# A nanobody at the strand edge of a TonB C-terminal domain

The binder covers a β-strand near the C-terminus of a TonB C-terminal domain-containing protein from *Lysobacter bugurensis*, along with an adjacent proline-rich stretch and a nearby tryptophan. It is a nanobody whose CDR3 runs along that strand, with CDR1 to one side. All structures and outcomes here are computed predictions, not laboratory measurements.

Target: MRHAPAFLLLIAALAPGLSVRAQESEYPQHMREVLEEHMRNAERHQGHPGKFAMYRRYVELDFGEGAFAREWTRRHGKRIAAPRPPLRAAGDGDPVSVNQPAPAYPPALARSGAGGTVVLVLSVDAEGAVTQVDVETSSGHAGLDAIAQATAYWWQFRPAYEHGNAVRSRVRVPVDFVPPR

Starting binder: QVQLVESGGGLVQAGGSLRLSCAASGRTYIIRGYGWFRQAPGKEREIVGAITLSDDKTYYADSVRGRVTISRDYAQNTVYLQMNSLKPEDTAVYYCAARPAIRVGPPLREERYDYWGQGTQVTVSS

Predicted structure:
Amino acid sequence: MRHAPAFLLLIAALAPGLSVRAQESEYPQHMREVLEEHMRNAERHQGHPGKFAMYRRYVELDFGEGAFAREWTRRHGKRIAAPRPPLRAAGDGDPVSVNQPAPAYPPALARSGAGGTVVLVLSVDAEGAVTQVDVETSSGHAGLDAIAQATAYWWQFRPAYEHGNAVRSRVRVPVDFVPPR
Amino acid sequence: QVQLVESGGGLVQAGGSLRLSCAASGRTYIIRGYGWFRQAPGKEREIVGAITLSDDKTYYADSVRGRVTISRDYAQNTVYLQMNSLKPEDTAVYYCAARPAIRVGPPLREERYDYWGQGTQVTVSS
């Protein structure tokens, strides 16, 4: 079994929950098996922030927003409920986040007290997907910048609209890494 | 870019309850967390509590823990501070604040908030 119990606990506490629309009390057996496999893969890849975020996202896509946090809590401790942020009505306007989970804190960097703010600039296409992530301002730590970038590629937006049409846009997102004391 | 307006303050008897509201307008899609702060006469402004929008996780200062609850209305971009069992020492100007950053890490008492309301007066009489 792979290690990282402290990282595991921190990740569980930070697991996102942008929607509760798929909060189910039970699933068919074959779906439970899929859920368990995704959760095992997330656990196996706790030292791989990009892969961890990928398996977390698979759970959220297949079982709804908040499902990863609920299942992580059932397997590892305290329940995490994760309400969805409000969506703006259709029409002209800036992009609106639909799903924007926080990055995992790399355990070695958390233990060393590494922290700071990374400012990301995302390119968001007309379908609301993040297609490019640039670091506008570094946190001062390459590892924190890297996990923030990797996580941001999985974020989802309602796209910007101009004259009733979905259009490409850019979104500035600061990410504050605050180490444990 | 973001405007915050508090309401719901006023005079209340000790032991009573009061609900403050903070309405956000403008570029509200950039907000990732809210904080409630207060400043009593002759004292420094202090945090009362905070909420992170991604998971509705809340933090409360020790001086108010168990007596206050932060909640929000997703559709109206409004955050609330419910205060119960009010004491004269809760008398202060209460401020709503908003932060645009995603926070990674344990709750901290020191948070950076870029947008602030004008405040609403709460007076608790004995």
């Amino acid at each position: 079994m792979r290690h990282a119990p402290a990282f595991l606990l921190l990740i569980a506490a930070l697991a996102p929950g942008l929607s509760v629309r798929a909060q189910e009390s039970e699933y068919p057996q074959h779906m439970r098996e899929v859920l368990e496999e995704h959760m095992r893969n997330a656990e196996r890849h706790q030292g791989h922030p990009g892969k961890f975020a990928m398996y977390r996202r698979y759970v959220e896509l297949d079982f709804g927003e908040g499902a990863f946090a609920r299942e992580w809590t059932r397997r590892h401790g305290k329940r995490i409920a994760a309400p969805r942020p409000p969506l703006r009505a259709a029409g002209d306007g800036d992009p609106v986040s639909v799903n924007q989970p926080a990055p995992a804190y790399p355990p070695a960097l958390a233990r060393s007290g590494a922290g700071g703010t990374v400012v990301l600039v995302l390119s968001v296409d007309a379908e609301g997907a993040v297609t490019q992530v640039d670091v506008e301002t570094s946190s001062g730590h390459a590892g924190l910048d890297a996990i923030a970038q990797a996580t941001a590629y999985w974020w989802q937006f309602r796209p910007a609209y101009e004259h009733g049409n979905a259009v490409r846009s850019r979104v500035r997102v600061p990410v504050d890494f605050v180490p444990p004391r | 870019q973001v405007q915050l307006v508090e309401s719901g303050g006023g005079l209340v008897q000790a032991g009573g309850s009061l609900r403050l509201s903070c309405a956000a307008s403008g570029r509200t899609y950039i907000i990732r967390g809210y904080g409630w702060f207060r400043q009593a006469p002759g004292k420094e402004r202090e945090i009362v509590g905070a909420i992170t929008l991604s998971d509705d996780k809340t933090y409360y200062a020790d001086s108010v823990r168990g007596r206050v609850t932060i909640s929000r209305d997703y559709a109206q971009n409004t955050v609330y501070l419910q205060m119960n069992s009010l004491k004269p020492e809760d008398t202060a100007v209460y401020y709503c604040a908003a932060r645009p950053a995603i926070r990674v890490g344990p709750p901290l008492r020191e948070e950076r908030y870029d947008y602030w309301g004008q405040g609403t007066q709460v007076t608790v009489s004995s």

Numbering is sequential along each chain and follows no antibody scheme. Each mutant is compared with the template, the best design up to that point.

## CDR3 and CDR1 along the strand

The first mutant combines Arg103Tyr and Gly105Ser in CDR3. Arg103 rests against target Val178, while Gly105 grazes target Tyr105 and Val178. Checked in silico, the pair looks like a downgrade. No reliable binding geometry emerges, so neither change can be singled out.

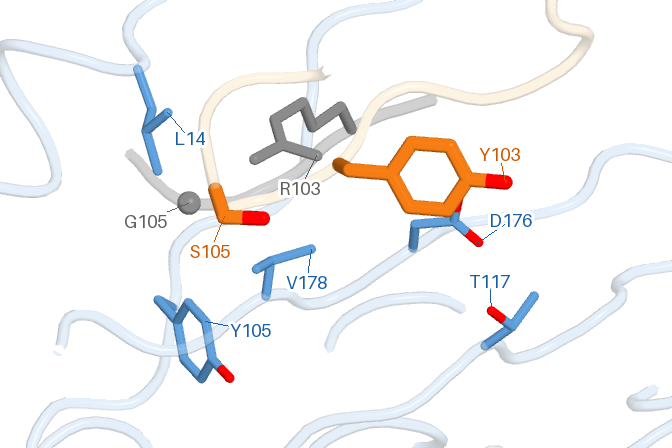
Arg103Tyr and Gly105Ser laid onto the template's pose near target Tyr105, Asp176 and Val178, with old side chains gray, new ones orange and target residues blue. Throughout, dashed lines are the polar contacts of just the one model drawn; the text follows the consensus of the predictions, so the two can differ.

Arg32Phe replaces a CDR1 side chain that hydrogen-bonds to target Gln100 and lies against Val173. Predicted affinity falls. The mutant has no dependable placement; a rigid ring may lack the reach and polar tip that suit arginine to this spot.

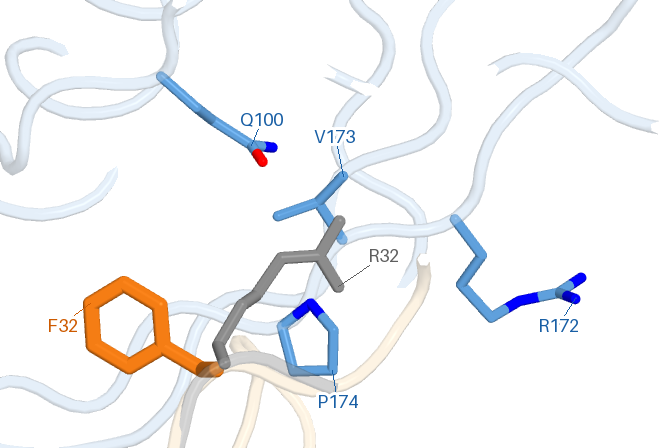
Arg32Phe laid onto the template's pose near target Gln100 and Val173.

Thr28Ser removes a methyl group from a CDR1 residue with no steady target contact. The change impairs predicted binding. The modelled complex becomes uncertain, which the contacts do not explain.

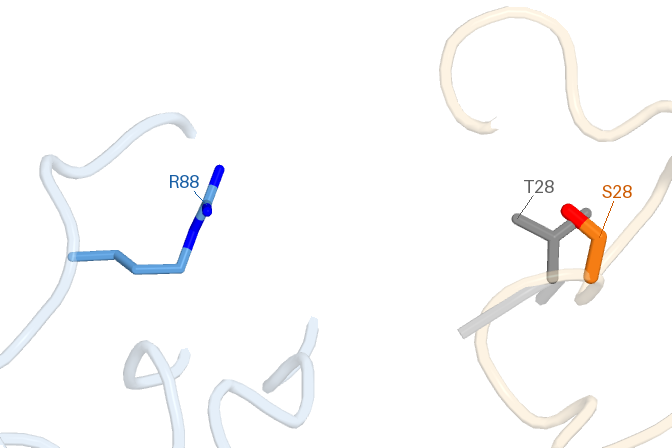
Thr28Ser with target Arg88.

Ile102Tyr alters a CDR3 residue nestled among target Gln100, Ala102, Trp155, Val173 and Val175, with backbone hydrogen bonds to Pro174 and Asp176. In the computation, it is a step down. No trustworthy pose results, perhaps because tyrosine is too large and polar for this mostly hydrophobic pocket.

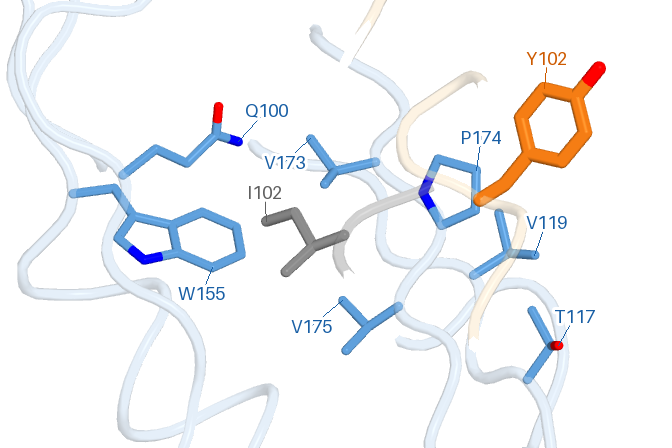
Ile102Tyr laid onto the template's pose among target Gln100, Trp155, Val173 and Val175.

Arg103Thr shortens the binder side chain resting on target Val178. Predicted affinity rises, and this mutant becomes the template. The pose shifts, leaving Thr103 only brushing target Ala102, Asp176 and Val178. Binder Arg112 settles against target Asp176, while binder Ile102 and Pro106 lose contact with target Val175 and Pro180, respectively. Threonine's β-branching may favor the extended backbone needed for strand pairing.

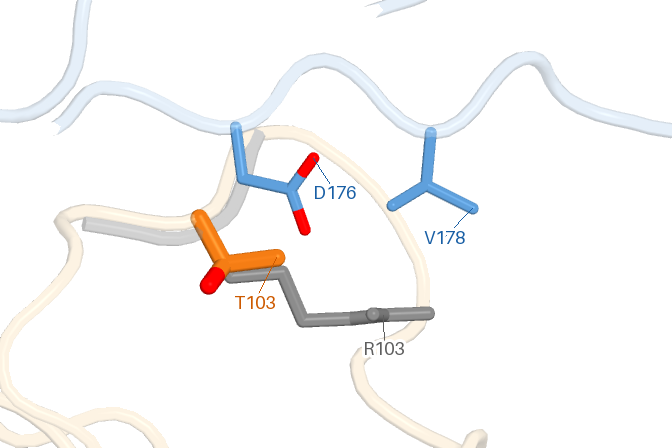
Arg103Thr beside target Asp176 and Val178.

## The loops around the Trp155 pocket

Ser54Pro in CDR2 comes with Pro106Asn in CDR3; the old residues lightly touch target Gln100 and Val178, respectively. The pair leaves predicted binding about the same and is not kept. Pro54 meets target Asn99 and Gln100, and Asn106 remains peripheral. Binder Arg99 gains a salt bridge to target Asp176, but binder Arg32 loses its hydrogen bond to target Gln100, so gains and losses may cancel.

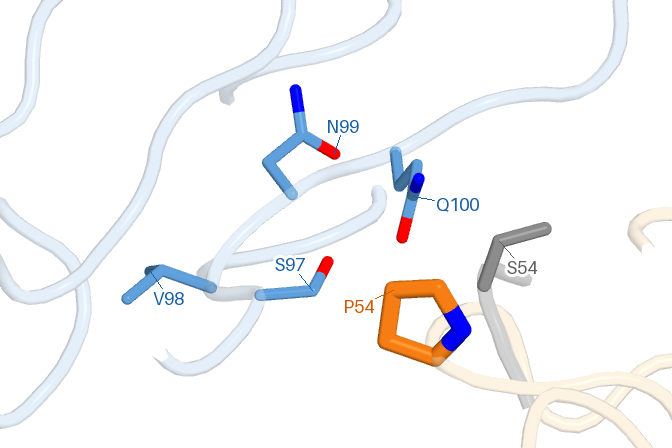
Ser54Pro near target Asn99 and Gln100, with the old binder laid onto the new pose.

The next mutant pairs Tyr29Ser with Ile102Leu. Tyr29 lies against target Asp94 and hydrogen-bonds to it, while Ile102 occupies the pocket at target Trp155. Modelled together, they look like an upgrade, and both enter the template. Ser29 only skims target Asp94, Pro95 and Val96. Leu102 keeps the backbone bonds and the contacts with target Ala102 and Trp155, but not with Gln100 or Val173. Fewer contacts do not explain the gain, and neither change can take the credit alone.

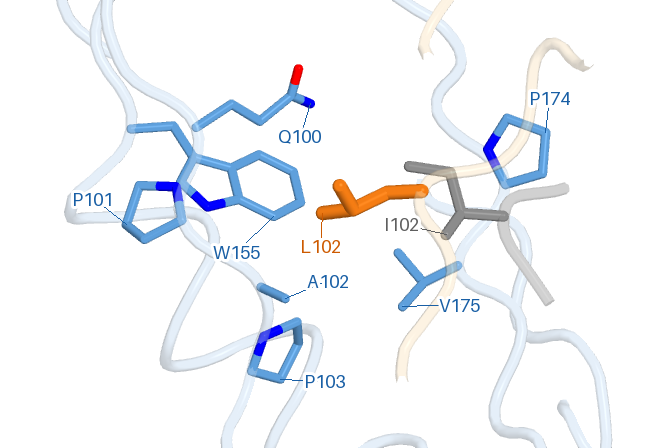
Ile102Leu near target Gln100, Ala102 and Trp155.

Arg32Asn puts a short amide in place of the binder arginine spanning target Gln100 and Val173. Predicted affinity drops sharply. Asn32 scarcely reaches Gln100, the pose shifts, and binder Arg112 lies less closely against target Asp176. Together with the phenylalanine result, this suggests a need for a long, flexible side chain.

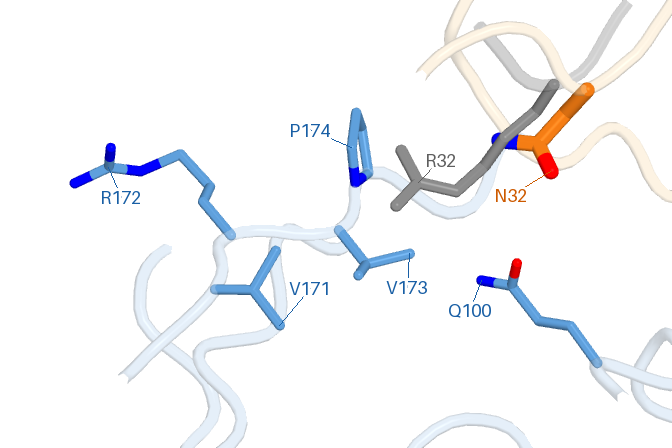
Arg32Asn near target Gln100 and Val173.

Pro100Phe changes a CDR3 residue in marginal contact with target Pro174. It improves predicted binding and is carried forward. Phe100 is just as marginal, binder Arg32 loses its hydrogen bond to target Gln100, and binder Arg112 again sits less snugly on target Asp176. The contacts offer no explanation; an effect on the loop's own shape is possible.

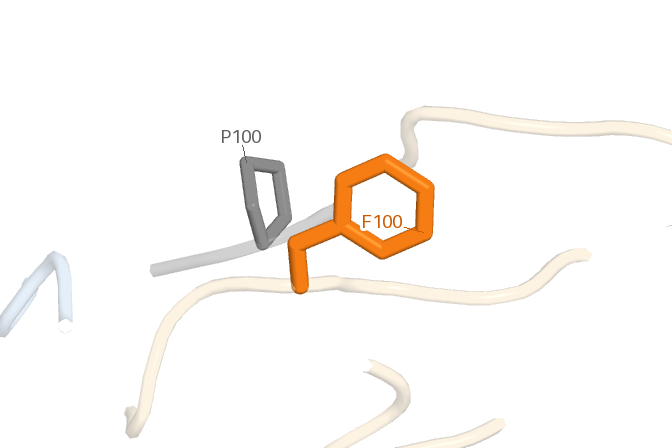
Pro100Phe, with no target residue close enough to be drawn.

## The flanks at target Gln100 and Asp176

Ser54Ile and Asp56Asn both lie in CDR2, where Ser54 brushes target Gln100 and Ala102 and Asp56 has no lasting contact. In silico, the pair is a large downgrade. The pose shifts, with Ile54 against target Gln100 and Asn56 still free of the target. A bulky hydrophobe may suit this polar edge poorly, though the lost charge could also matter.

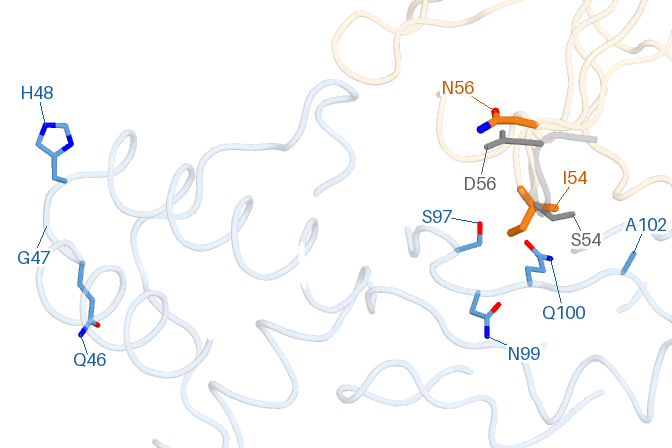
Ser54Ile and Asp56Asn with target Asn99, Gln100 and Ala102.

Ala101Phe enlarges a CDR3 residue that sits against target Pro174. Predicted affinity falls steeply. The ring also reaches target Thr117 and Asp176, while binder Arg112 moves closer against Asp176 and leaves target Val178. The added bulk probably crowds the paired strands.

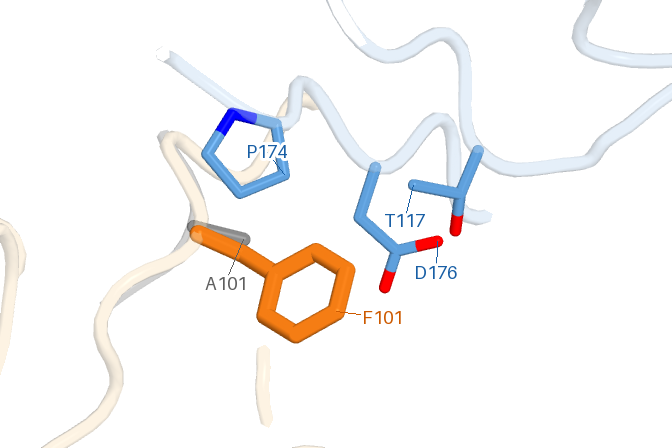
Ala101Phe near target Thr117, Pro174 and Asp176.

Arg112Asn replaces the CDR3 residue that forms a salt bridge with target Asp176 and leans on Val178. The change weakens predicted binding. Asn112 hardly touches either partner, and the pose shifts: binder Ser29 meets target Val96, and binder Arg32 trades target Val173 for a hydrogen bond and close contact with Gln100. These apparently cannot replace the charge pair.

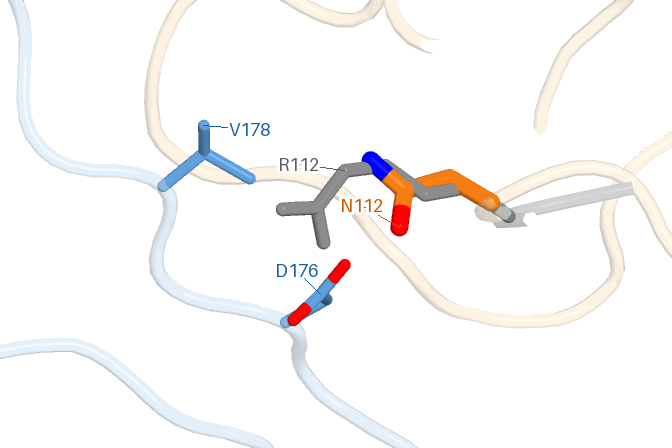
Arg112Asn near target Asp176 and Val178.

Ser54Asn lengthens the CDR2 residue that skims target Gln100 and Ala102. The computation marks it as an upgrade, and it joins the template. Asn54 lies against Gln100 and hydrogen-bonds to its backbone. Proline and isoleucine also reach that residue but have no side-chain donor, so the hydrogen bond is the likely advantage.

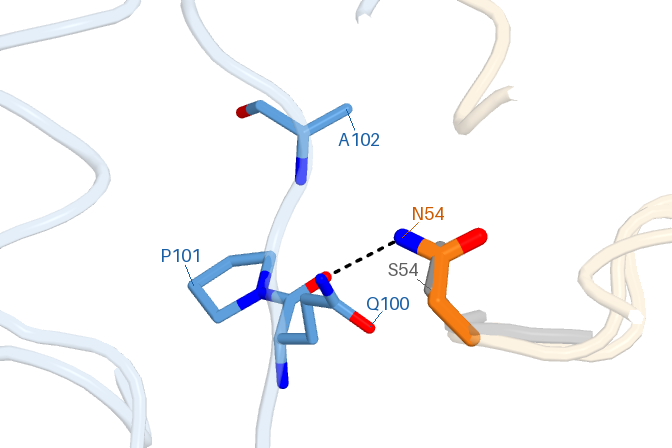
Ser54Asn beside target Gln100, Pro101 and Ala102.

Arg112Asp reverses the charge of the binder residue that bridges to target Asp176 and contacts Val178. Predicted affinity declines steeply. Asp112 sits close to Asp176, so repulsion probably compounds the loss of the salt bridge, consistent with the milder penalty for neutral asparagine.

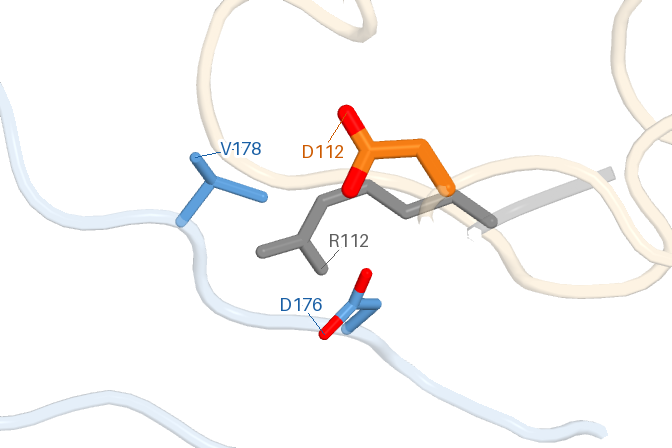
Arg112Asp near target Asp176 and Val178.

## The paired strands and the CDR1 rim

Thr103Asn and Gly105Val alter two CDR3 residues that graze target Val178, with Thr103 also near target Ala102 and Asp176. The pair severely impairs predicted binding. No credible placement emerges. Asparagine may favor the strand less than threonine does, or the loop may need glycine's flexibility; the two effects cannot be separated.

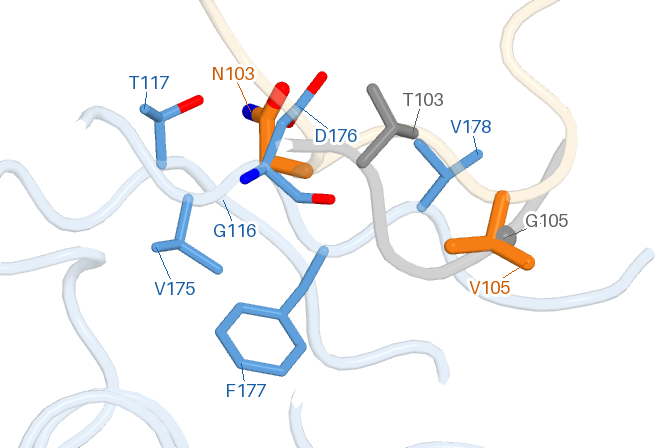
Thr103Asn and Gly105Val laid onto the template's pose along target Val175 to Val178.

Ala101Phe is now made on the template carrying Asn54, again replacing the methyl group against target Pro174. As modelled, it is a large step down. The ring once more contacts target Thr117, Pro174 and Asp176, and binder Leu102 gains contact with target Val175. The repeated result supports the inference that space here is tight.

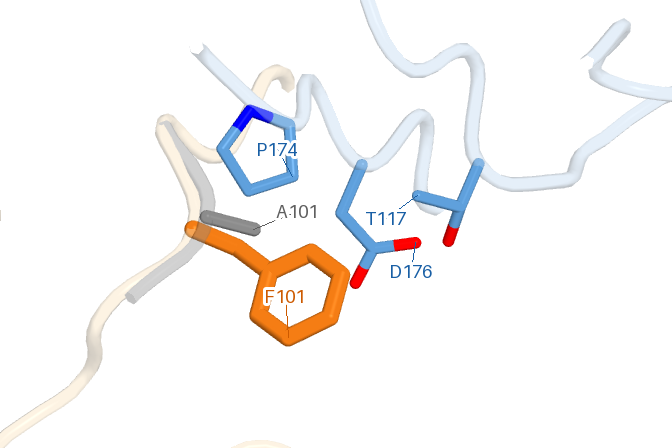
Ala101Phe with target Thr117, Pro174 and Asp176.

Ser29Asp adds a charge to the CDR1 residue skimming target Asp94, Pro95 and Val96. Predicted affinity falls sharply. Asp29 rests on Val96, binder Arg32 regains its hydrogen bond to target Gln100, and framework Tyr74 of the binder meets target Gly47 and His48. A carboxylate is probably unwelcome against a hydrophobic valine and near acidic Asp94.

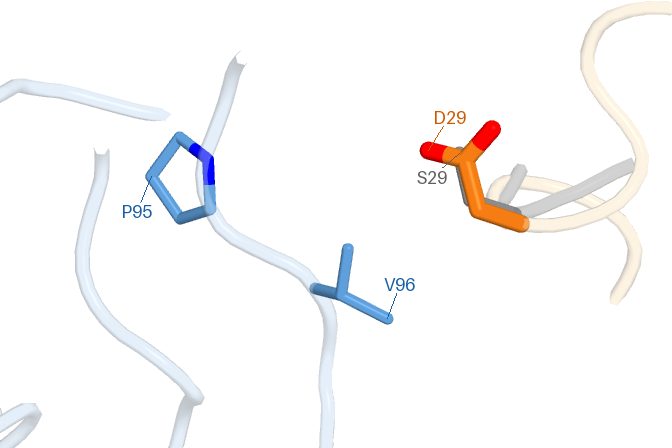
Ser29Asp near target Pro95 and Val96, with the old binder laid onto the new pose.

## The interface as a whole

The best design carries Tyr29Ser, Ser54Asn, Pro100Phe, Ile102Leu and Arg103Thr. It is predicted to bind far better than the starting nanobody, and its interface is modelled with confidence.

Final binder: QVQLVESGGGLVQAGGSLRLSCAASGRTSIIRGYGWFRQAPGKEREIVGAITLNDDKTYYADSVRGRVTISRDYAQNTVYLQMNSLKPEDTAVYYCAARFALTVGPPLREERYDYWGQGTQVTVSS

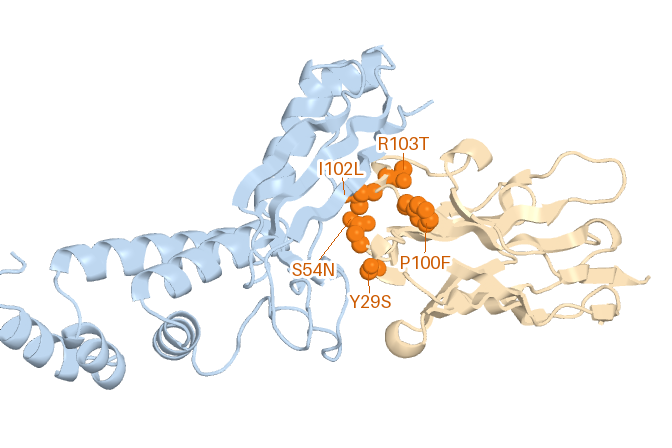
The final complex, with the target pale blue, the binder pale orange and side chains that differ from the start as orange spheres.

The predictions favor a CDR3 that pairs with the target strand, with backbone hydrogen bonds from binder Leu102 to target Pro174 and Asp176, and from binder Val104 to target Asp176 and Val178. Both positions carry medium-sized aliphatic side chains: Leu102 against target Trp155, and Val104 against target Pro103, Tyr105 and Phe177. Around them, the binder does best with a small residue at 101, threonine at 103 and, for unclear reasons, phenylalanine at 100.

On the flanks, the models favor binder Arg112 for its salt bridge to target Asp176, binder Arg32 for its reach to target Val173, and binder Asn54 as a donor to the backbone of target Gln100. Binder Arg27 also forms a salt bridge with target Asp94, although no mutant tests it.

The predictions argue against aromatic rings at binder positions 32, 101 and 102, shortening the arginines at 32 and 112, and acidic residues at 29 and 112. Serine at 28 and both pairs of changes that replace Gly105 also fare poorly. Extra contact alone is no guide: the favored side chains fit the space available and complement the target's charges and exposed backbone.